The target is a DinB family protein from an unclassified Thiobacillus.

Target sequence: MIWAHSSSLCTVLCNHILLVDRLWIGRMTGHPCHFGSLDQALYRDFEQLRTQQRETDADLLLRVRALTARQLSRRIDYVSLMTGQPKSLQLGTLLTHVFHHQTHHRGQITTLLSQLGVDFGETDMVWMPDVN

Starting minibinder sequence: MGLEDLSPEEREFYEGYMKVIKEVLKDPNLSDEERIKLMRKRMREVVKELGYESDDPDERASISFVIDPIIKAIMENPDFQKRVVSQ

The two are predicted to dock like this:
């Protein structure tokens, strides 16, 4: 089974988006999140996922607005989830990863799922399918 | 909402992926297994061509984590496939 059996495709991808956002924010802040895998389900309820994603987006925006150019050059050390190896990169590069992650996932998930006939409830958030 | 809510960068991903999907599904010489492999390869190339590929192993895995379920959903949806081929 490639996917978590307890979640729809939309729920799995939405959890993934939130997880990866939080993974990078935790690295950025020096308070790393410890996830077991990229497919870990953080929330089973779409309303919780939507709320948590909005809170995470708002938190990231506030942090980015507070950054100086000097801070963007600061190096962040972390441990890769996939390899367990230490990594180091500049904060500006880290933010590029977060932006690319959000751009790729939001554009692809929202649009392709819509074309596959799955209903979306929110334009800025994880799409919420009809589970009935 | 829909396509109109995407930023220009998000729209580039959508358009690049849809081009790949159309080309692969319309090719009469491919088996389903070949279609899956080619879609995966070409969708990764779209990410690279748009400048979003990363050396970071967590980000590379995340890109693959998203691409694979999209391909699975496409291959499991004959109505979508028929619509794409008829365009």
């Amino acid at each position: 089974m490639i996917w978590a059996h307890s979640s729809s495709l939309c729920t799995v991808l939405c959890n993934h988006i939130l997880l990866v956002d939080r993974l990078w924010i935790g690295r950025m802040t020096g308070h790393p999140c410890h996830f077991g895998s990229l497919d870990q389900a953080l929330y089973r309820d779409f309303e919780q996922l939507r709320t948590q994603q909005r809170e995470t987006d708002a938190d990231l925006l506030l942090r980015v607005r507070a950054l100086t150019a000097r801070q963007l050059s600061r190096r962040i050390d972390y441990v890769s989830l996939m390899t367990g190896q230490p990594k180091s990169l500049q904060l500006g590069t880290l933010l590029t990863h977060v932006f690319h992650h959000q751009t790729h996932h939001r554009g692809q998930i929202t649009t392709l799922l819509s074309q596959l006939g799955v209903d979306f409830g929110e334009t800025d958030m994880v799409w919420m399918p009809d589970v009935n | 909402m829909g396509l109109e809510d995407l930023s220009p960068e998000e729209r580039e991903f959508y358009e690049g992926y849809m081009k790949v999907i159309k080309e692969v599904l319309k090719d009469p010489n491919l088996s389903d297994e070949e279609r899956i492999k080619l879609m995966r390869k070409r969708m990764r190339e779209v990410v690279k061509e748009l400048g979003y590929e990363s050396d970071d192993p967590d980000e590379r895995a995340s890109i693959s984590f998203v691409i694979d379920p999209i391909i699975k959903a496409i291959m499991e949806n004959p109505d979508f496939q028929k619509r794409v081929v008829s365009q």

All structures and outcomes here are computed predictions, and none has been checked by experiment.

The first design carries F13Q in helix 1 of the binder, where the phenylalanine rests against target H104. Introduced into the starting binder, F13Q is predicted to be a neutral change for binding, so the starting sequence remains the current lead. The glutamine forms hydrogen bonds with the target backbone at T103 and with Q108. Around target H104, binder Y17 loses its hydrogen bond, I63 loses contact and Y52 gains it. The new polar contacts may roughly repay these losses.

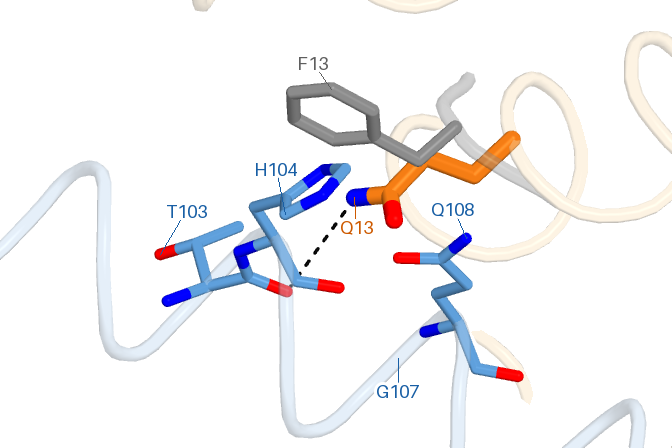
F13Q beside target T103, H104, G107 and Q108, with the old side chain in gray, the new one in orange and target residues in blue. These views use one predicted model apiece and draw its polar contacts as dashes; the text counts only contacts that most of the models share.

The next design combines V66I and D68M in binder helix 3. V66 lies against target H105, while D68 has no consistent contact with the target. What this variant does to predicted binding, relative to the current lead, is reduce it sharply, and it is set aside. The binder can no longer be placed reliably on the target. The larger isoleucine may crowd target H105, or losing the aspartate may disturb the helix, but the two effects cannot be separated.

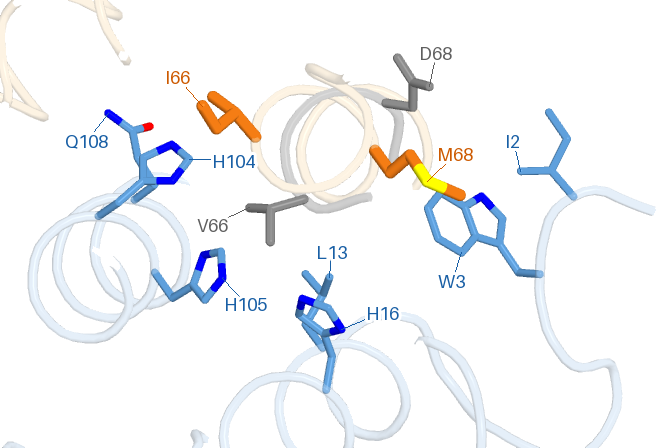
V66I and D68M, overlaid on the current lead's pose, near target L13, H16, H104, H105 and Q108.

I67N alters a residue of binder helix 3 that makes no persistent target contact. With this mutation, predicted binding deteriorates severely relative to the current lead, which is retained. No dependable binding geometry emerges, and interface contacts do not explain why. The isoleucine may support the binder's own hydrophobic core, a role that a polar asparagine would fill poorly.

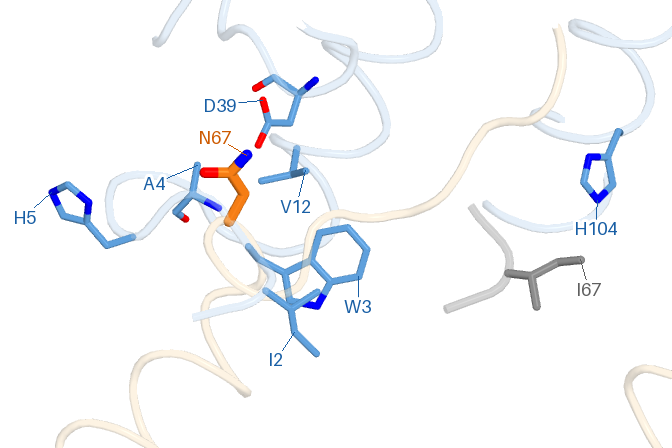
I67N, overlaid on the current lead's pose, with target residues including W3, V12, D39 and H104.

D58G removes a side chain near the start of binder helix 3. The aspartate forms a salt bridge with target R27, lies against S80 and L81, and hydrogen-bonds to S80 and the backbone of L81 and M82. If D58G is tested, it is expected to come out far behind the current lead, and it is not kept. The variant's position on the target becomes uncertain. The carboxylate probably serves as an anchor, matching both a positive charge and a cluster of hydrogen-bond donors. Glycine offers neither match and may also loosen the helix.

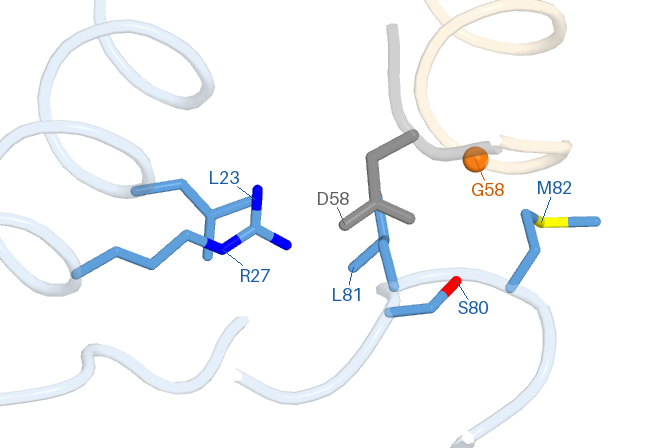
D58G with target L23, R27, S80, L81 and M82.

Y17L replaces a tyrosine in binder helix 1 that hydrogen-bonds to target H104 and touches Q108. In this binder, Y17L is a neutral change for predicted binding, and the lead stays as it is. The leucine makes no lasting target contact. Elsewhere, binder Y52 reaches target H104, binder I70 reaches target L13 and the binder's S62 backbone bonds to target H16, although binder I63 and N77 lose interactions. Such adjustments may compensate for the missing tyrosine.

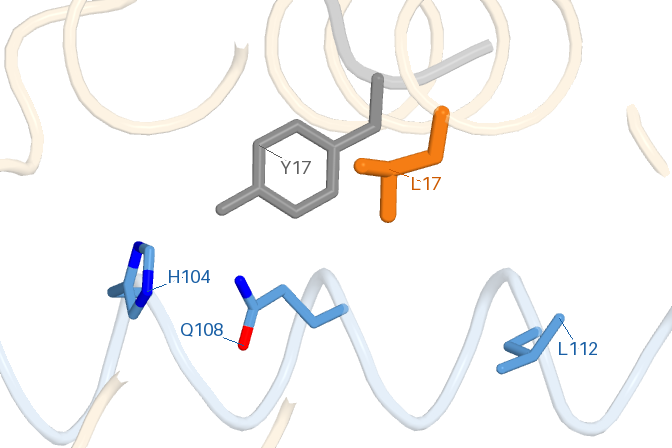
Y17L with target H104, Q108 and L112.

Y14H, also in binder helix 1, changes a tyrosine that lies across target T111 and Q115. What the variant does to modelled binding is essentially nothing, and it is not adopted. The histidine stays against target T111 and adds a hydrogen bond to it, but no longer reaches Q115. Binder E10 also gains a salt bridge with target R106. These polar gains may merely balance the smaller ring's reduced coverage.

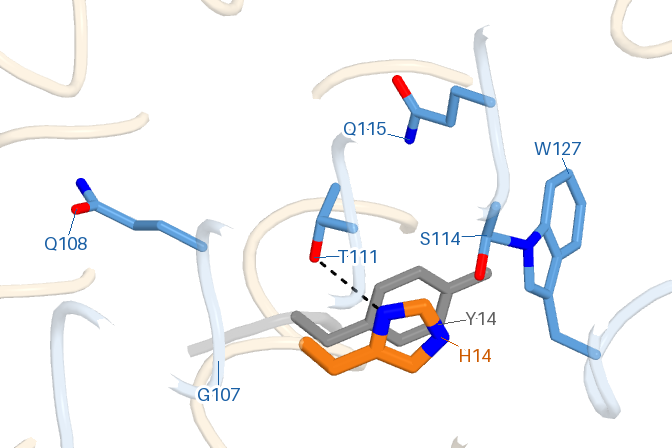
Y14H with target residues including T111, Q115 and W127.

K72M exchanges a lysine in binder helix 3 that does not regularly touch the target. For this mutation, predicted binding persists about unchanged, as does the current lead. The methionine finds no stable partner either, and binder Y14 loses contact with target Q115. A hydrophobic side chain presumably adds little where it has no target surface to cover.

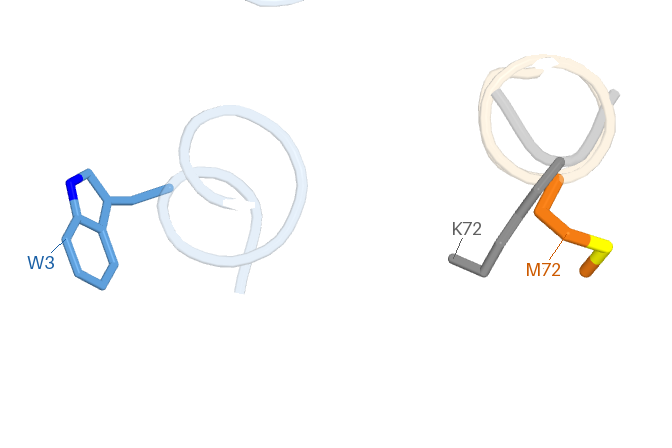
K72M with target W3.

Y14L returns to the binder tyrosine over target T111 and Q115. If tested, it should come out level with the current lead in predicted binding, so the tyrosine stays. The leucine keeps target T111 and trades Q115 for W127, while binder E10 moves from target G107 to R106. Since tyrosine, histidine and leucine all touch T111 and fare alike, this position seems to accept varied chemistry.

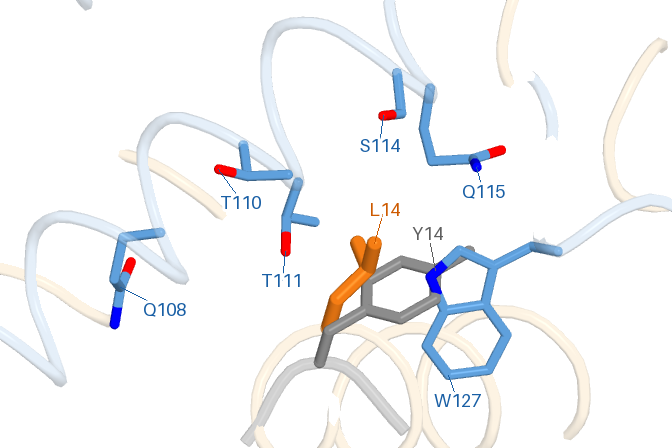
Y14L with target residues including T111, Q115 and W127.

P69Q replaces a proline within binder helix 3 that sits against target L13. Introduced into this binder, P69Q is a predicted improvement for binding, and the variant becomes the current lead. The glutamine touches the same leucine, and binder N77 loses its hydrogen bond to the backbone of target L116, so the contacts do not account for the gain. A plausible cause lies in the helix itself: proline cannot donate a backbone hydrogen bond, whereas glutamine can and readily adopts a helical shape.

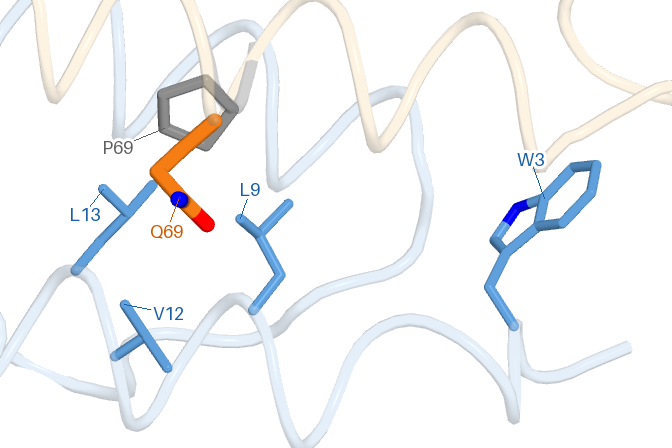
P69Q with target W3, L9, V12 and L13.

E10T and D56E are made together on the P69Q background. In that lead, E10 of binder helix 1 touches target T103, while D56, in the loop before helix 3, lies against target W24 and hydrogen-bonds to Y78. What the pair does to predicted binding is improve it, and both mutations are carried forward. T10 settles against target G107, E56 preserves the aspartate's interactions, and binder Q69 now also touches target V12. A compact threonine may suit the surface over a glycine, and a longer acid may reach its partners more easily, but neither mutation can be credited alone.

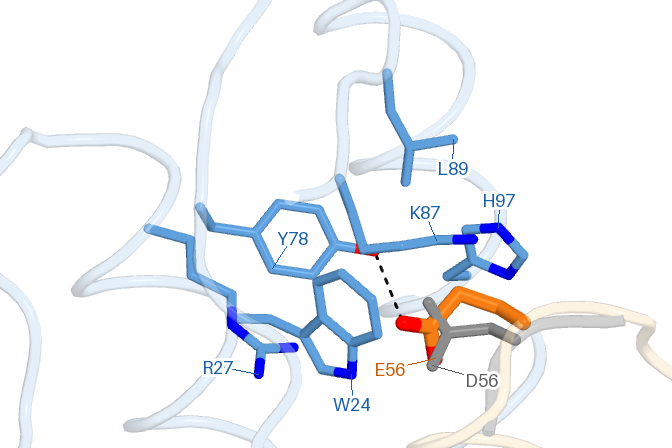
D56E with target residues including W24, R27, Y78 and H97.

S62K changes a serine in binder helix 3 that hydrogen-bonds to target H16 and H105. Relative to the current lead, predicted binding deteriorates drastically, and the serine is retained. The prediction no longer settles on a trustworthy arrangement of the two proteins. A small hydroxyl group fits between these histidines, and a long, positively charged lysine probably cannot be accommodated there.

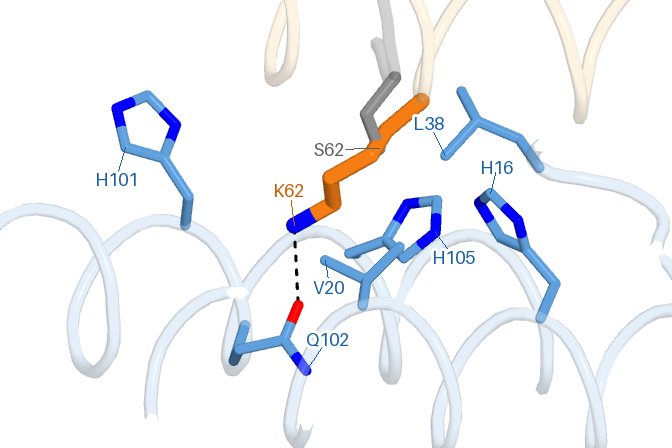
S62K with target residues including H16, H101 and H105.

E59D shortens a glutamate in binder helix 3 that touches and hydrogen-bonds to target H97. If tested, it is expected to bind about as well as the current lead, which is left unchanged. The aspartate contacts and hydrogen-bonds to both target H97 and H101. The additional bond brings no evident benefit, perhaps because burying a charge costs as much as the bond returns.

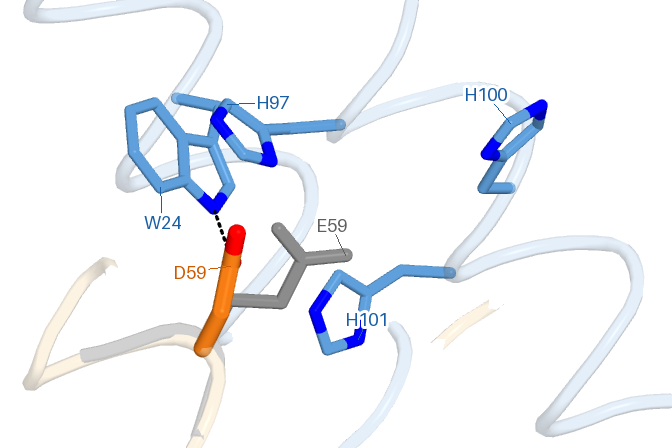
E59D with target W24, H97, H100 and H101.

E59F puts an aromatic ring in place of the same binder glutamate beside target H97. In this binder, E59F is an improvement for predicted binding, and it joins the current lead. The phenylalanine nestles against target H97, H100 and H101, while binder S54 takes over hydrogen bonding to H97. Binder V66 gains contact with target H104, and binder L6 moves from target T110 to T111, although binder Y17 and M18 each give up an interaction. Given that the two acids perform alike, this histidine cluster appears to reward a broad, uncharged ring more than further hydrogen bonds.

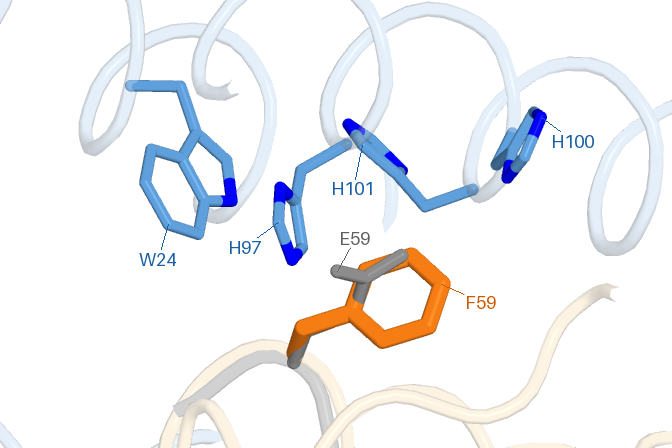
E59F with target W24, H97, H100 and H101.

F13Y adds a hydroxyl to the binder ring that rests on target H104. What this does to predicted binding, relative to the current lead, is reduce it, and the mutation is dropped. The tyrosine touches target T103 as well as H104, but the binder shifts on the target. Binder L6 leaves target T111, binder T10 leaves target G107, and binder Y14 loses a hydrogen bond to target Q115. Glutamine was tolerated here in the starting binder, so the likelier problem is the length of the rigid ring with its hydroxyl, rather than polarity.

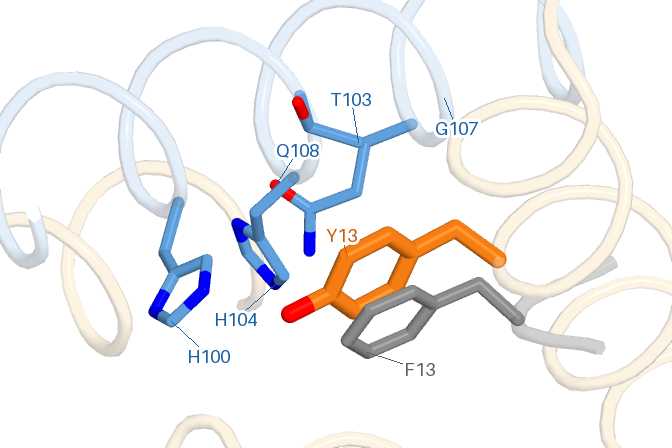
F13Y with target H100, T103, H104, G107 and Q108.

S7E and G51Y alter two binder loops at once. S7 only grazes target D130 and N132, and G51 has just a glancing contact with target H100. For this pair, predicted binding deteriorates relative to the current lead, and neither mutation is kept. E7 finds no regular partner, and Y51 remains at the fringe of target H100. Binder M1 reaches target M128, but the binder's L6 leaves target T111 and its N77 loses the bond to target L116. Repulsion from target D130 or the loss of a flexible glycine could be responsible.

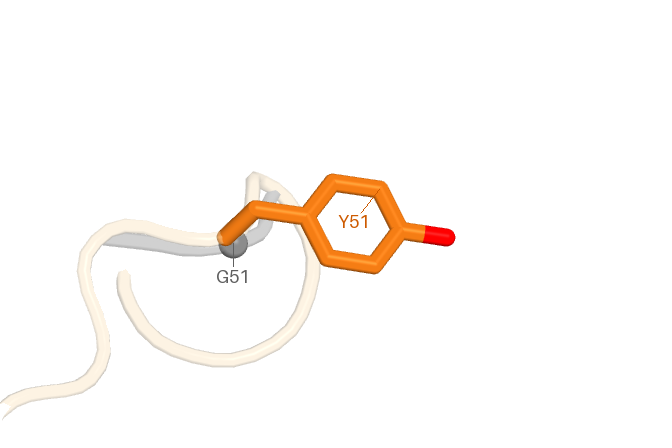
G51Y, with no target residue near enough to be drawn.

F13L and Y17L replace two aromatic residues in binder helix 1. In the current lead, F13 touches target H104, while Y17 hydrogen-bonds to that histidine and lies against it, Q108 and L112. If tested, the double mutant should fall behind the current lead in predicted binding, so both rings stay. L13 of the binder still touches target H104, but L17 retains only target Q108. Binder V47 and Y52 move onto H104, while binder L6, Y14 and V66 lose contacts. Y17L alone was neutral in the starting binder, so the cost may come from F13L, from removing both rings, or from the changed background.

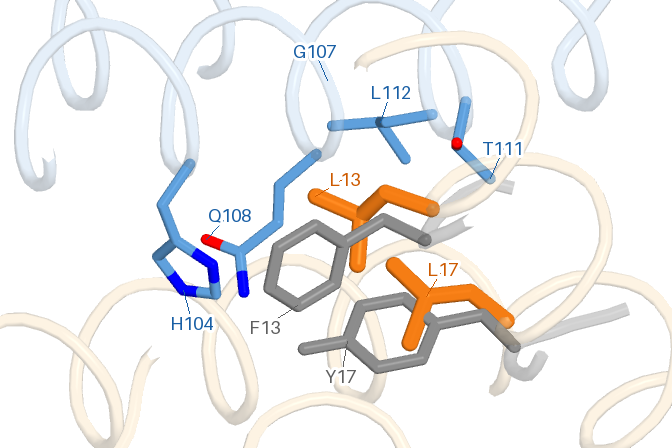
F13L and Y17L with target H104, G107, Q108, T111 and L112.

S7M changes the binder loop serine that brushes target D130 and N132. Introduced into the current lead, S7M is a predicted setback for binding and is not retained. The methionine reaches target P129, but binder L6 again leaves target T111, and binder N77 again loses its bond to the target L116 backbone. Both designs with a longer residue at position 7 show these losses, which suggests that added bulk here unsettles the neighbouring leucine.

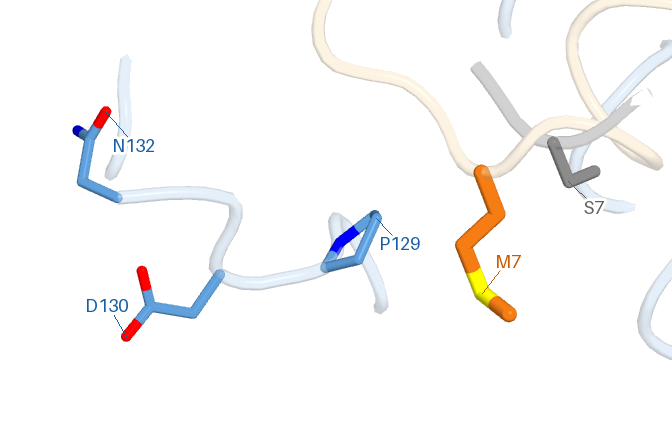
S7M with target P129, D130 and N132.

The best design overall carries E10T, D56E, E59F and P69Q. It is predicted to bind far better than the starting binder, and its interface is modelled with confidence.

Final sequence: MGLEDLSPETREFYEGYMKVIKEVLKDPNLSDEERIKLMRKRMREVVKELGYESDEPDFRASISFVIDQIIKAIMENPDFQKRVVSQ

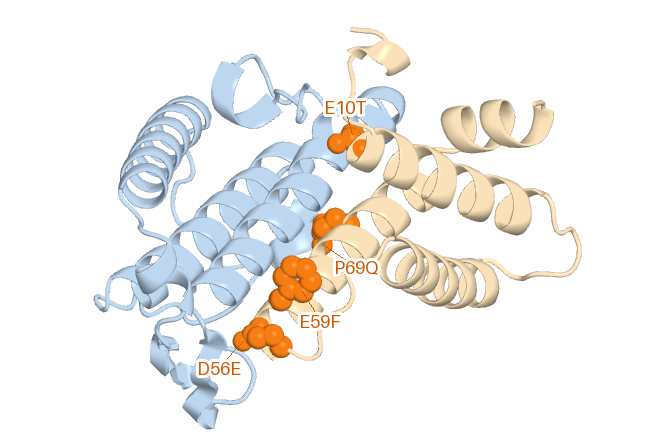
The whole final complex, with the target in pale blue, the binder in pale orange and the side chains that differ from the start as orange spheres.

Against this target, the predictions favor an interface built around binder helix 3. Position 58 is best served by an aspartate that engages target R27 and the S80 to M82 segment, and position 62 by a small serine between target H16 and H105. At position 59, phenylalanine against target H97, H100 and H101 is preferred to either acid. Glutamine is favored over proline at position 69, beside target L13. The best design also keeps V66 against target H104 and H105, retains I67, and has an acid at position 56 next to target W24 and Y78. Its E56 and T10 are supported only as a pair.

Binder helix 1 covers the target surface from H104 to Q115, and the predictions favor keeping F13 and Y17 there, with L6 against target T111. Position 14 is more permissive, accepting tyrosine, histidine or leucine in the starting binder.

The largest predicted losses come from removing the carboxylate at 58, placing lysine at 62, placing asparagine at 67, or combining V66I with D68M. The predictions also discourage tyrosine at 13, leucines at both 13 and 17, methionine at 7, and S7E together with G51Y. New hydrogen bonds alone bring no predicted gain at positions 13, 14 or 59, and the better designs are those that preserve the polar anchors while apparently improving side-chain fit and helix geometry.